Side-chain replacements in a minibinder against ribonuclease VapC

The surface of bacterial ribonuclease VapC that this binder covers combines helices and neighbouring loops. The helices present a patch of aromatic and aliphatic side chains bordered by glutamates, and the loops add further acidic groups. The binder, an 83-residue miniprotein, lies across this surface with its second and third helices.

Target sequence: MRLPDVNLLLYAVDESSPRFEQAHPWVEGMFGGTETVAMAWTVALAFVRLTTKRTIMTDPYSVDEALDVVDGWLARPNVVVAHPTDRHAAVLRELLAPLGTGGNLTTDAHLAALAIEHGAELCSCDADFSRFAGLRWRDPLKAS

Starting binder sequence: SDAELEGLTPEQLDAKIRRLFRFLRLVIPRAQGDNIWAYVVLRRAFRAAQRVYKFMLRLGVASEDVRREFRILRRAYRRVMAQ

Co-folded model of the target and the binder:
């Protein structure tokens, strides 16, 4: 089971990204494959927000285009939604307490907690995820 | 919009269209079957390439190679979108 971060999804749909040529085939292979993909709504909402912003995208998506992409991913037979469990607040505390800070890591810790609760590998290009104990994390665009 | 393109040199326009051609060559074979999100990405990439291409034609800076490649990719795009 894999849980993608939003930055991978953005690279896969943005031709102006220097990472597009690596990201697009990998993301297509993930959604087109047989291994379960766990989608978080925080990731889906971030995708819609960021793809529709002119400060982020040279040619912004319309809301309908961004939602069509999300709908297409959620409709894949190997995709499930990763909801917080009853353990979410406890797992979140376990991830943040040893770091002694929240700040910019709070939203990353939420995603890491979802991945732990669902037994998923978090797929992200953000090396900050290496800081969370007990998280299986991989940068899929690095050489293995 | 054409405003974003008006600030580009002929060399920058050529680099931009060739990057869009690489994007199209990558996405076209992946836009198949029930891969709905790839069709959204393909349609947008083609519209972007067409906008830049038409702008380059208006300025007279589209090389013979660029014109030929656009016709090949437009044909491939039309075949995919007709499915």
């Amino acid at each position: 089971m894999r849980l993608p971060d939003v930055n991978l999804l953005l690279y896969a749909v943005d031709e102006s990204s220097p990472r597009f040529e690596q990201a697009h085939p990998w993301v297509e292979g993930m959604f087109g494959g047989t291994e379960t993909v766990a989608m978080a709504w925080t990731v889906a909402l971030a995708f819609v927000r960021l793809t529709t912003k002119r400060t982020i995208m040279t040619d912004p998506y319309s809301v309908d285009e961004a939602l069509d992409v999300v709908d297409g991913w959620l409709a894949r037979p190997n995709v499930v939604v990763a909801h917080p469990t009853d353990r979410h607040a406890a797992v979140l505390r376990e991830l943040l307490a040893p770091l002694g800070t929240g700040g910019n890591l709070t939203t990353d810790a939420h995603l890491a907690a979802l991945a732990i609760e669902h037994g998923a590998e978090l797929c992200s290009c953000d090396a900050d995820f290496s800081r969370f104990a007990g998280l299986r994390w991989r940068d899929p665009l690095k050489a293995s | 919009s054409d405003a974003e393109l008006e600030g580009l040199t002929p060399e920058q326009l050529d680099a931009k269209i060739r990057r869009l051609f690489r994007f199209l060559r990558l996405v076209i074979p992946r836009a198949q079957g029930d891969n709905i999100w790839a069709y959204v990405v393909l349609r947008r990439a083609f519209r972007a390439a067409q906008r830049v291409y038409k702008f380059m034609l208006r300025l007279g800076v589209a090389s013979e190679d660029v014109r030929r490649e656009f016709r090949i990719l437009r044909r491939a795009y039309r075949r995919v979108m007709a499915q």

All structures and outcomes are computed rather than measured, with each effect judged by comparing predicted interfaces. Each mutant is made from, and compared with, the best design so far, called the incumbent.

L26->M alters a leucine in binder helix 2 that rests against target F20, E21, H24 and P25. The modelled interaction is essentially unchanged, and the starting design remains the incumbent. Methionine keeps these contacts except H24, which suggests that another flexible, nonpolar side chain can serve here.

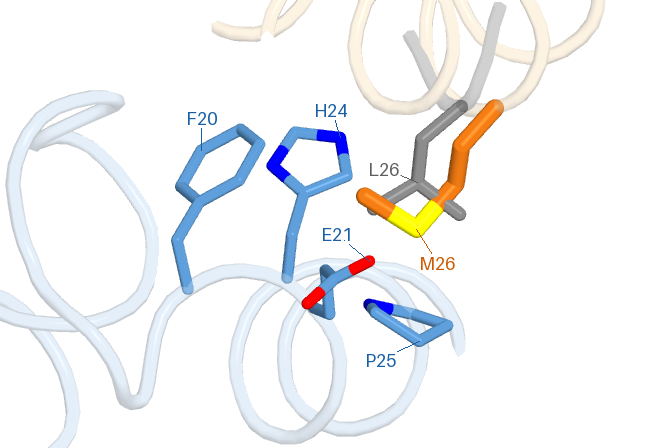
L26->M with target F20, E21, H24 and P25; the old side chain is gray, the new one orange and the target's residues blue. Only one of the repeated predictions is pictured each time, with dashes for its possible hydrogen bonds; some don't hold up in repeat predictions, and the text doesn't count them.

R44->M replaces an arginine in helix 3 that forms salt bridges with target D59 and E65, hydrogen-bonds to the backbone of D59 and P60, and lies against Y61 and E65. The mutant underperforms by a wide margin in silico. No reliable pose is predicted, plausibly because methionine offers neither the charge nor the hydrogen-bond donors to hold this acidic site.

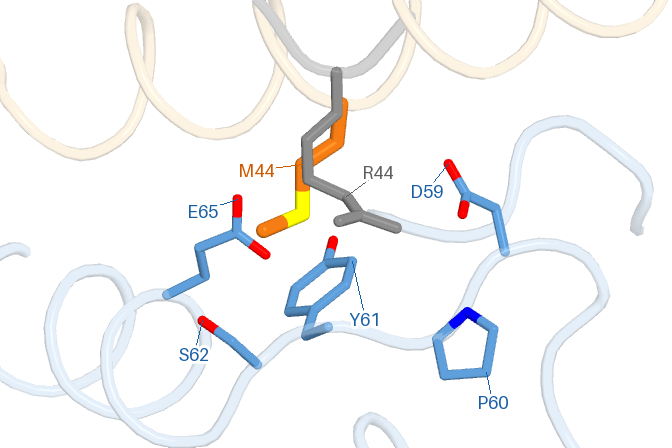
R44->M with target D59, P60, Y61, S62 and E65.

Y39->K changes a helix 3 tyrosine that has no consistent contact with the target. The modelled interaction gets much stronger, and this mutant becomes the incumbent. Lysine makes no consistent contact either, and the backbone hydrogen bond from binder D34 to target R76 is lost, so the contacts do not explain the gain. Added positive charge near an acidic target is one possible cause.

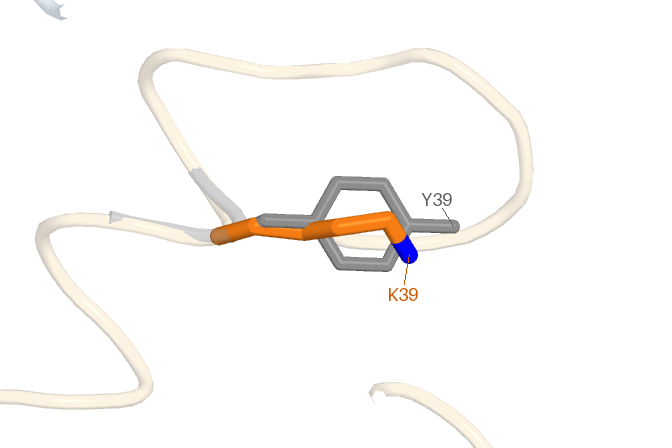
Y39->K, with no target residue close enough to be drawn.

R44->Y removes the arginine that, in the new incumbent, still pairs with target D59 and E65 and leans on Y61. In silico, the mutant underperforms badly. Tyrosine touches target V13, D14, M57, D59 and Y61 and hydrogen-bonds to D14 and the backbone of T58 and D59, but the binder shifts and its R22 loses a salt bridge to target E21. The new contacts apparently cannot make up for the lost charge pairs.

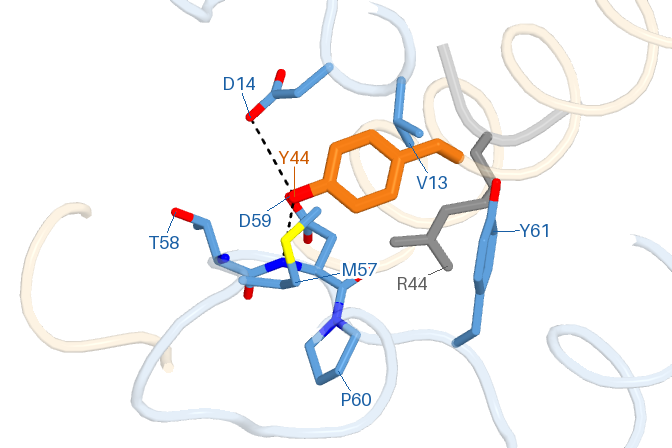
R44->Y with target V13, D14, M57, T58, D59, P60 and Y61.

A48->L enlarges a helix 3 alanine that only grazes target E15. This mutant outperforms the incumbent in silico and is carried forward, so the incumbent now holds Y39->K/A48->L. Leucine reaches target D59, and salt bridges appear from binder K16 to target D59 and from binder E4 to target R54, although some packing elsewhere is lost. The larger side chain may fill a gap and settle the binder against this loop.

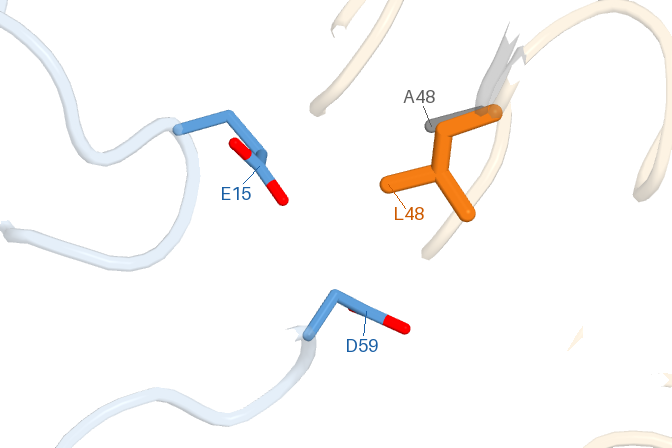
A48->L with target E15 and D59, the old binder laid onto the new pose.

V27->L lengthens a valine in binder helix 2 that touches target H24. The mutant performs on a par with the incumbent in silico and is not kept. Leucine adds contact with target F20, but the salt bridges of binder E4 and K16 disappear, so gains and losses may cancel.

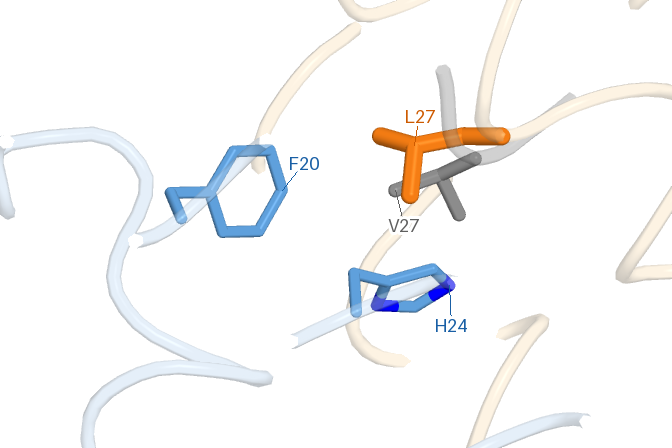
Binder V27->L with target F20 and H24.

K16->M takes away the helix 2 lysine that pairs with target D59. The modelled interaction gets weaker. Methionine finds no lasting partner, and binder R44 pairs with D59 instead. Because methionine is about as long as lysine, the missing charge is the likelier cause.

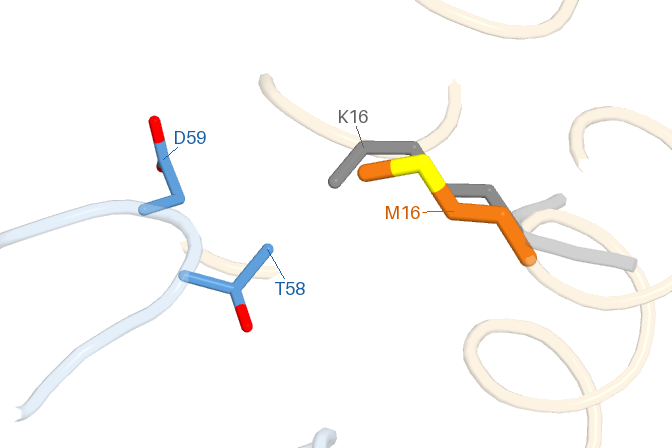
K16->M with target T58 and D59.

W37->L shrinks a helix 3 tryptophan nestled among target H24, V27, E28, F31, V69, G72 and W73. A much weaker modelled interaction results. Leucine retains only E28, V69 and W73, and it is probably too small to span this largely nonpolar patch as the broad indole ring does.

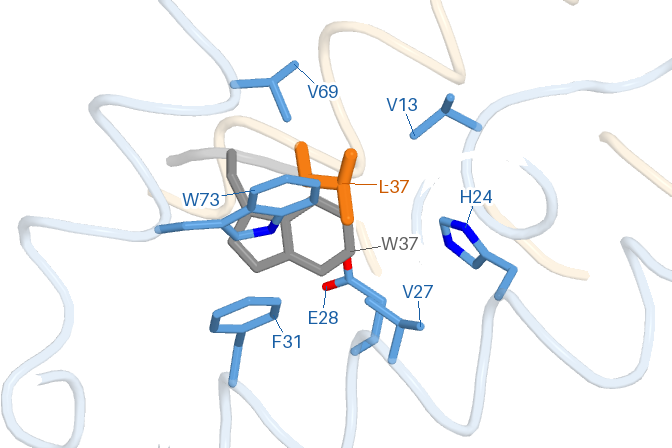
W37->L with target V13, H24, V27, E28, F31, V69 and W73.

F23->W enlarges a helix 2 ring that sits against target V13, D14, E15 and F20. The mutant underperforms in silico. Tryptophan keeps E15 and F20 but trades V13 and D14 for S16, and binder E4 and K16 lose their salt bridges. The bigger ring may not fit the same space without disturbing its surroundings.

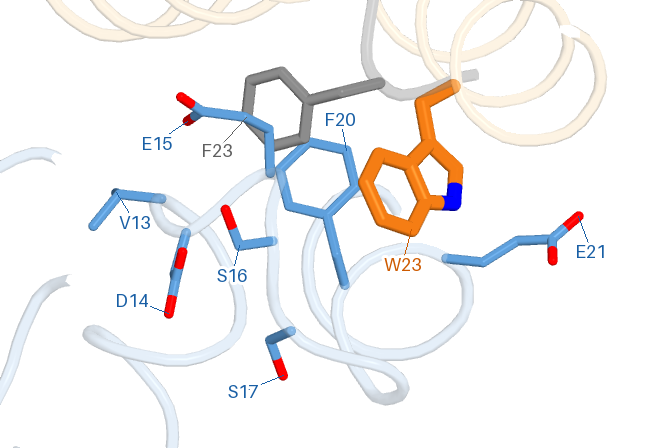
F23->W with target V13, D14, E15, S16, S17, F20 and E21.

R19->N shortens a helix 2 arginine that lies against target E15. The modelled interaction holds steady, and the incumbent stays. Asparagine hydrogen-bonds to the backbone of E15, apparently an even exchange.

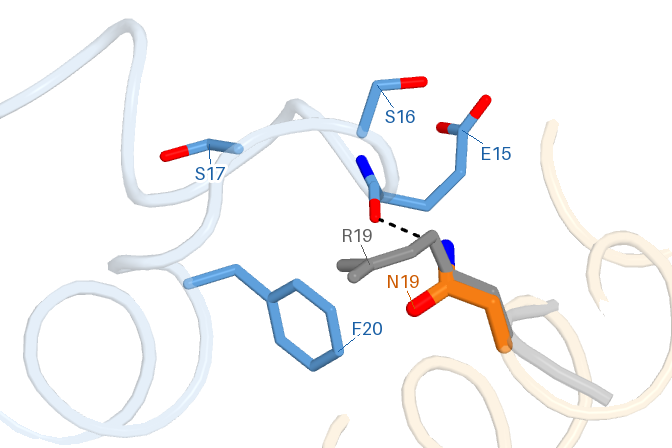
R19->N with target E15, S16, S17 and F20.

R19->G removes the same side chain from beside target E15 altogether. In silico, the mutant roughly matches the incumbent, which is retained. Glycine only brushes target F20, and binder R22 loses its salt bridge with target E21. Together with the asparagine result, this implies that the side chain at binder position 19 contributes little.

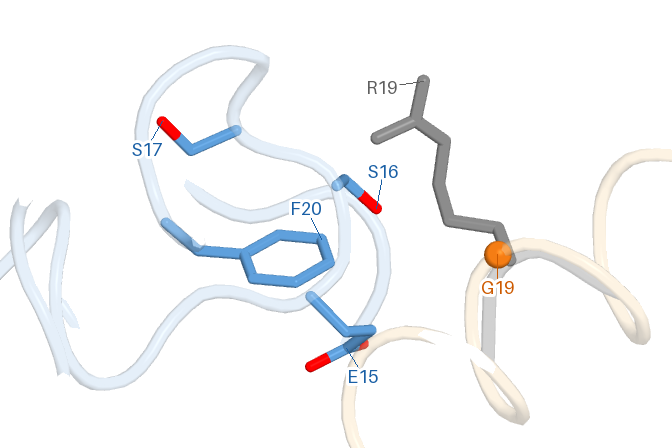
R19->G with target E15, S16, S17 and F20.

R44->V puts a short, branched residue in place of the arginine, which now pairs with target E15, hydrogen-bonds to the D59 backbone and contacts Y61 and E65. The modelled interaction weakens sharply. Valine still touches Y61 and E65 but makes none of the polar bonds, suggesting that packing alone is not enough here.

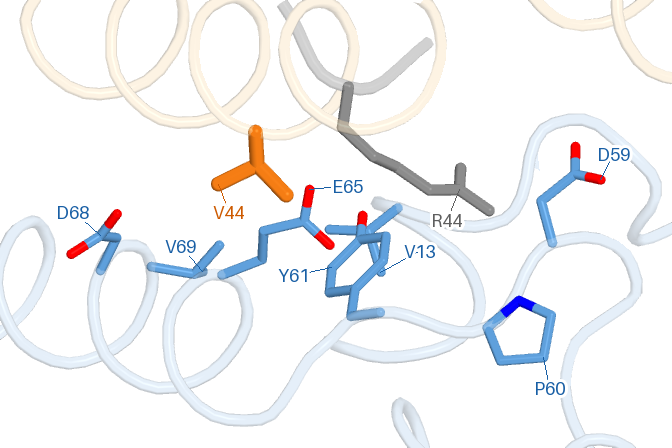
R44->V with target V13, D59, P60, Y61, E65, D68 and V69.

R44->W sets a large aromatic ring where that arginine meets target E15, D59, Y61 and E65. The mutant greatly underperforms in silico, and its placement on the target is uncertain. As with methionine, tyrosine and valine, the likely problem is that a neutral side chain cannot complement the surrounding acidic groups.

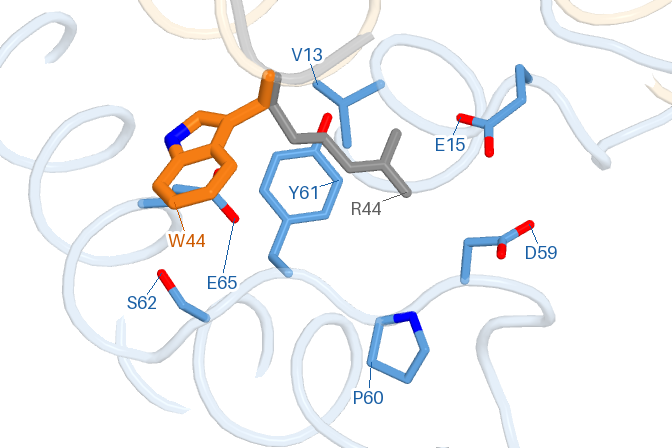
R44->W laid onto the earlier design's pose, with target V13, E15, D59, P60, Y61, S62 and E65.

K16->N exchanges the lysine paired with target D59 for a short, neutral, polar residue. The result is a weaker modelled interaction. Asparagine has no stable target contact, and binder E4 parts from target R54. Polarity seems to be no substitute for the reach and charge of lysine.

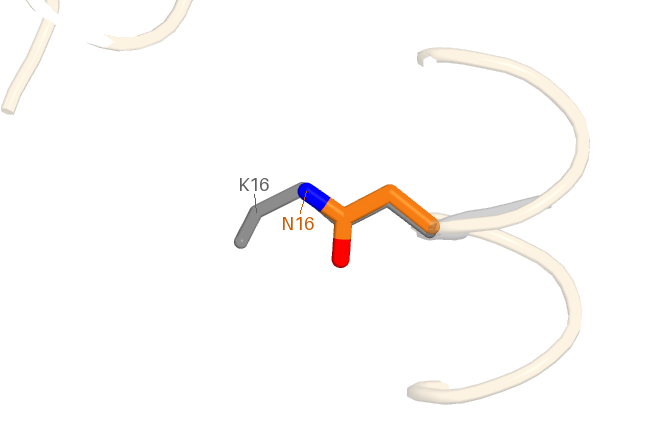
K16->N, the old binder laid onto the new pose, with no target residue close enough to be drawn.

K16->Y replaces the same partner of target D59 with an aromatic residue. This mutant underperforms heavily in silico. Tyrosine does not engage the target consistently, and binder E4 and R19 lose their contacts with target R54 and E15, respectively. Loss of charge fits all three replacements of K16, and the bulk of the ring may add to the cost.

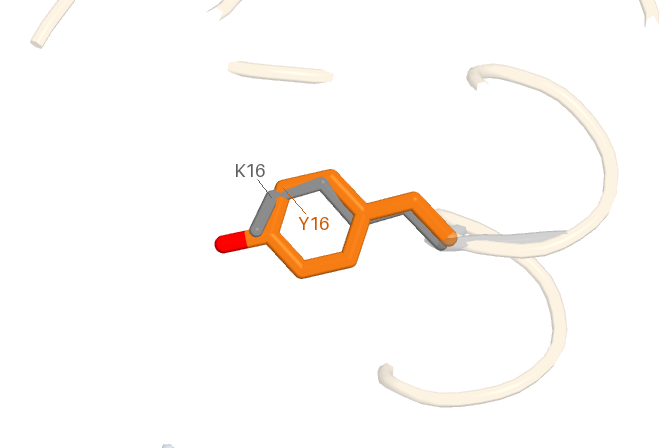
K16->Y, the old binder laid onto the new pose, with no target residue near enough to appear.

E4->Y alters a helix 1 glutamate that pairs with target R54 but also sits near the like charge of target D59. Little changes in the modelled interaction, and the replacement is not adopted. Tyrosine hydrogen-bonds to D59, and this bond and the relief of repulsion may offset the lost salt bridge.

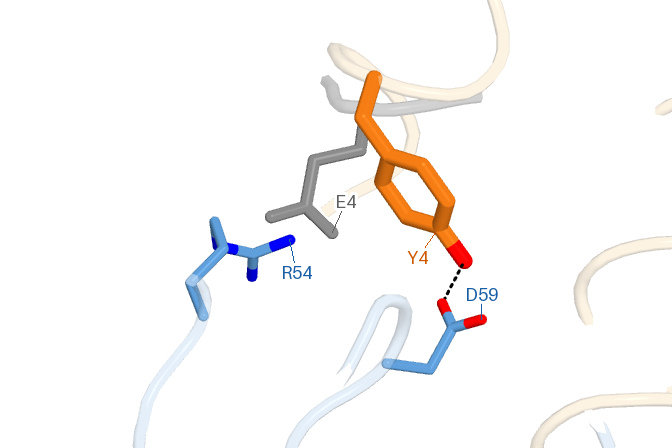
E4->Y with target R54 and D59.

F23->V trims the phenylalanine that contacts target V13, D14, E15 and F20. The mutant is about level in silico, leaving the incumbent in place. Valine touches only F20, while binder R19 gains bonds to target E21 and the S17 backbone, which may compensate. Binder K16 loses its salt bridge without a net penalty, as in V27->L, so its charge may matter more than that particular pairing.

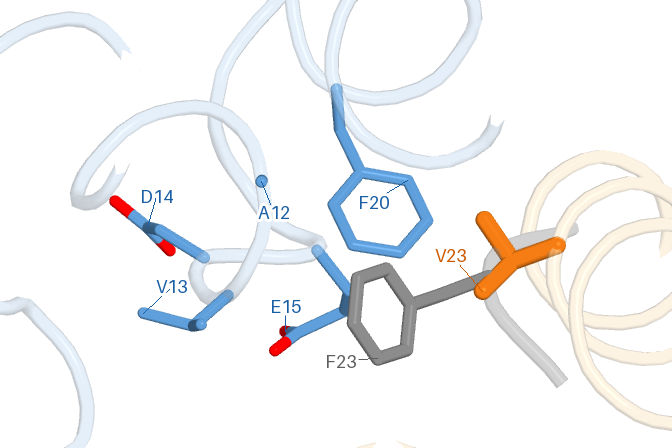
F23->V with target A12, V13, D14, E15 and F20.

R30->H replaces a helix 2 arginine that lies along target P25 and E28. The modelled interaction becomes far weaker. Histidine keeps E28 and hydrogen-bonds to target H24, but the P25 contact is lost, as are the salt bridges of binder E4 and K16. A shorter, mostly neutral side chain may be a poorer neighbour for the acidic E28.

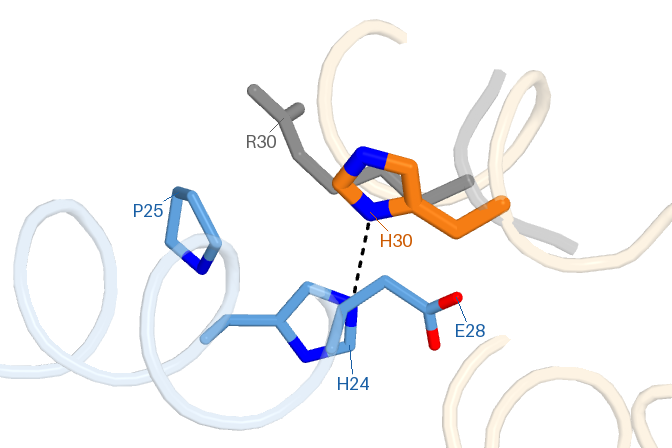
R30->H with target H24, P25 and E28.

R30->Y places a larger ring where the same arginine touches target P25 and E28. In silico, the mutant underperforms by a large margin. Tyrosine preserves both contacts and adds target H24, while binder E4 and K16 again lose their salt bridges. Local packing does not explain the drop, and both replacements point instead to the charge or flexibility of arginine, although the incumbent shows no salt bridge at this position.

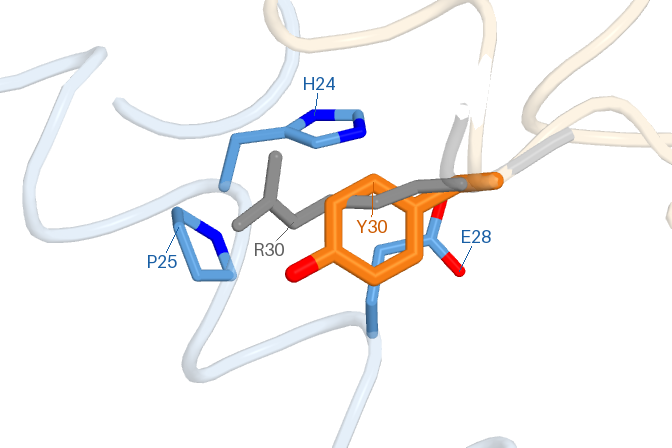
R30->Y with target H24, P25 and E28.

The best design overall is Y39->K/A48->L, which far outperforms the starting binder in silico and has a confidently predicted interface.

Final binder sequence: SDAELEGLTPEQLDAKIRRLFRFLRLVIPRAQGDNIWAKVVLRRAFRLAQRVYKFMLRLGVASEDVRREFRILRRAYRRVMAQ

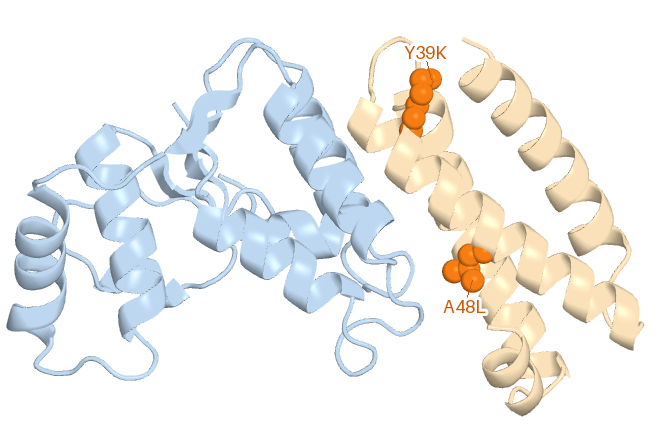
The whole final complex, with the target pale blue, the binder pale orange and the side chains that differ from the start as orange spheres.

The predictions favor a binder that fills the nonpolar patch of VapC and brings positive charge to its acidic surroundings. Binder positions 37, 44 and 30 carry the modelled interface: tryptophan at 37 among target H24, V27, F31, V69 and W73, arginine at 44 near target E15, D59 and E65, and arginine at 30 beside target P25 and E28. Near target D59, the models prefer lysine at binder position 16 and leucine over alanine at 48. They also strongly prefer lysine to tyrosine at 39, despite the absence of a consistent contact.

Binder positions 4, 19, 26 and 27 tolerate the replacements tried, and position 23 accepts valine about as well as phenylalanine. The changes to avoid, according to the predictions, are shrinking W37, enlarging F23 to tryptophan, and exchanging K16, R30 or R44 for a neutral side chain, even one that makes new contacts.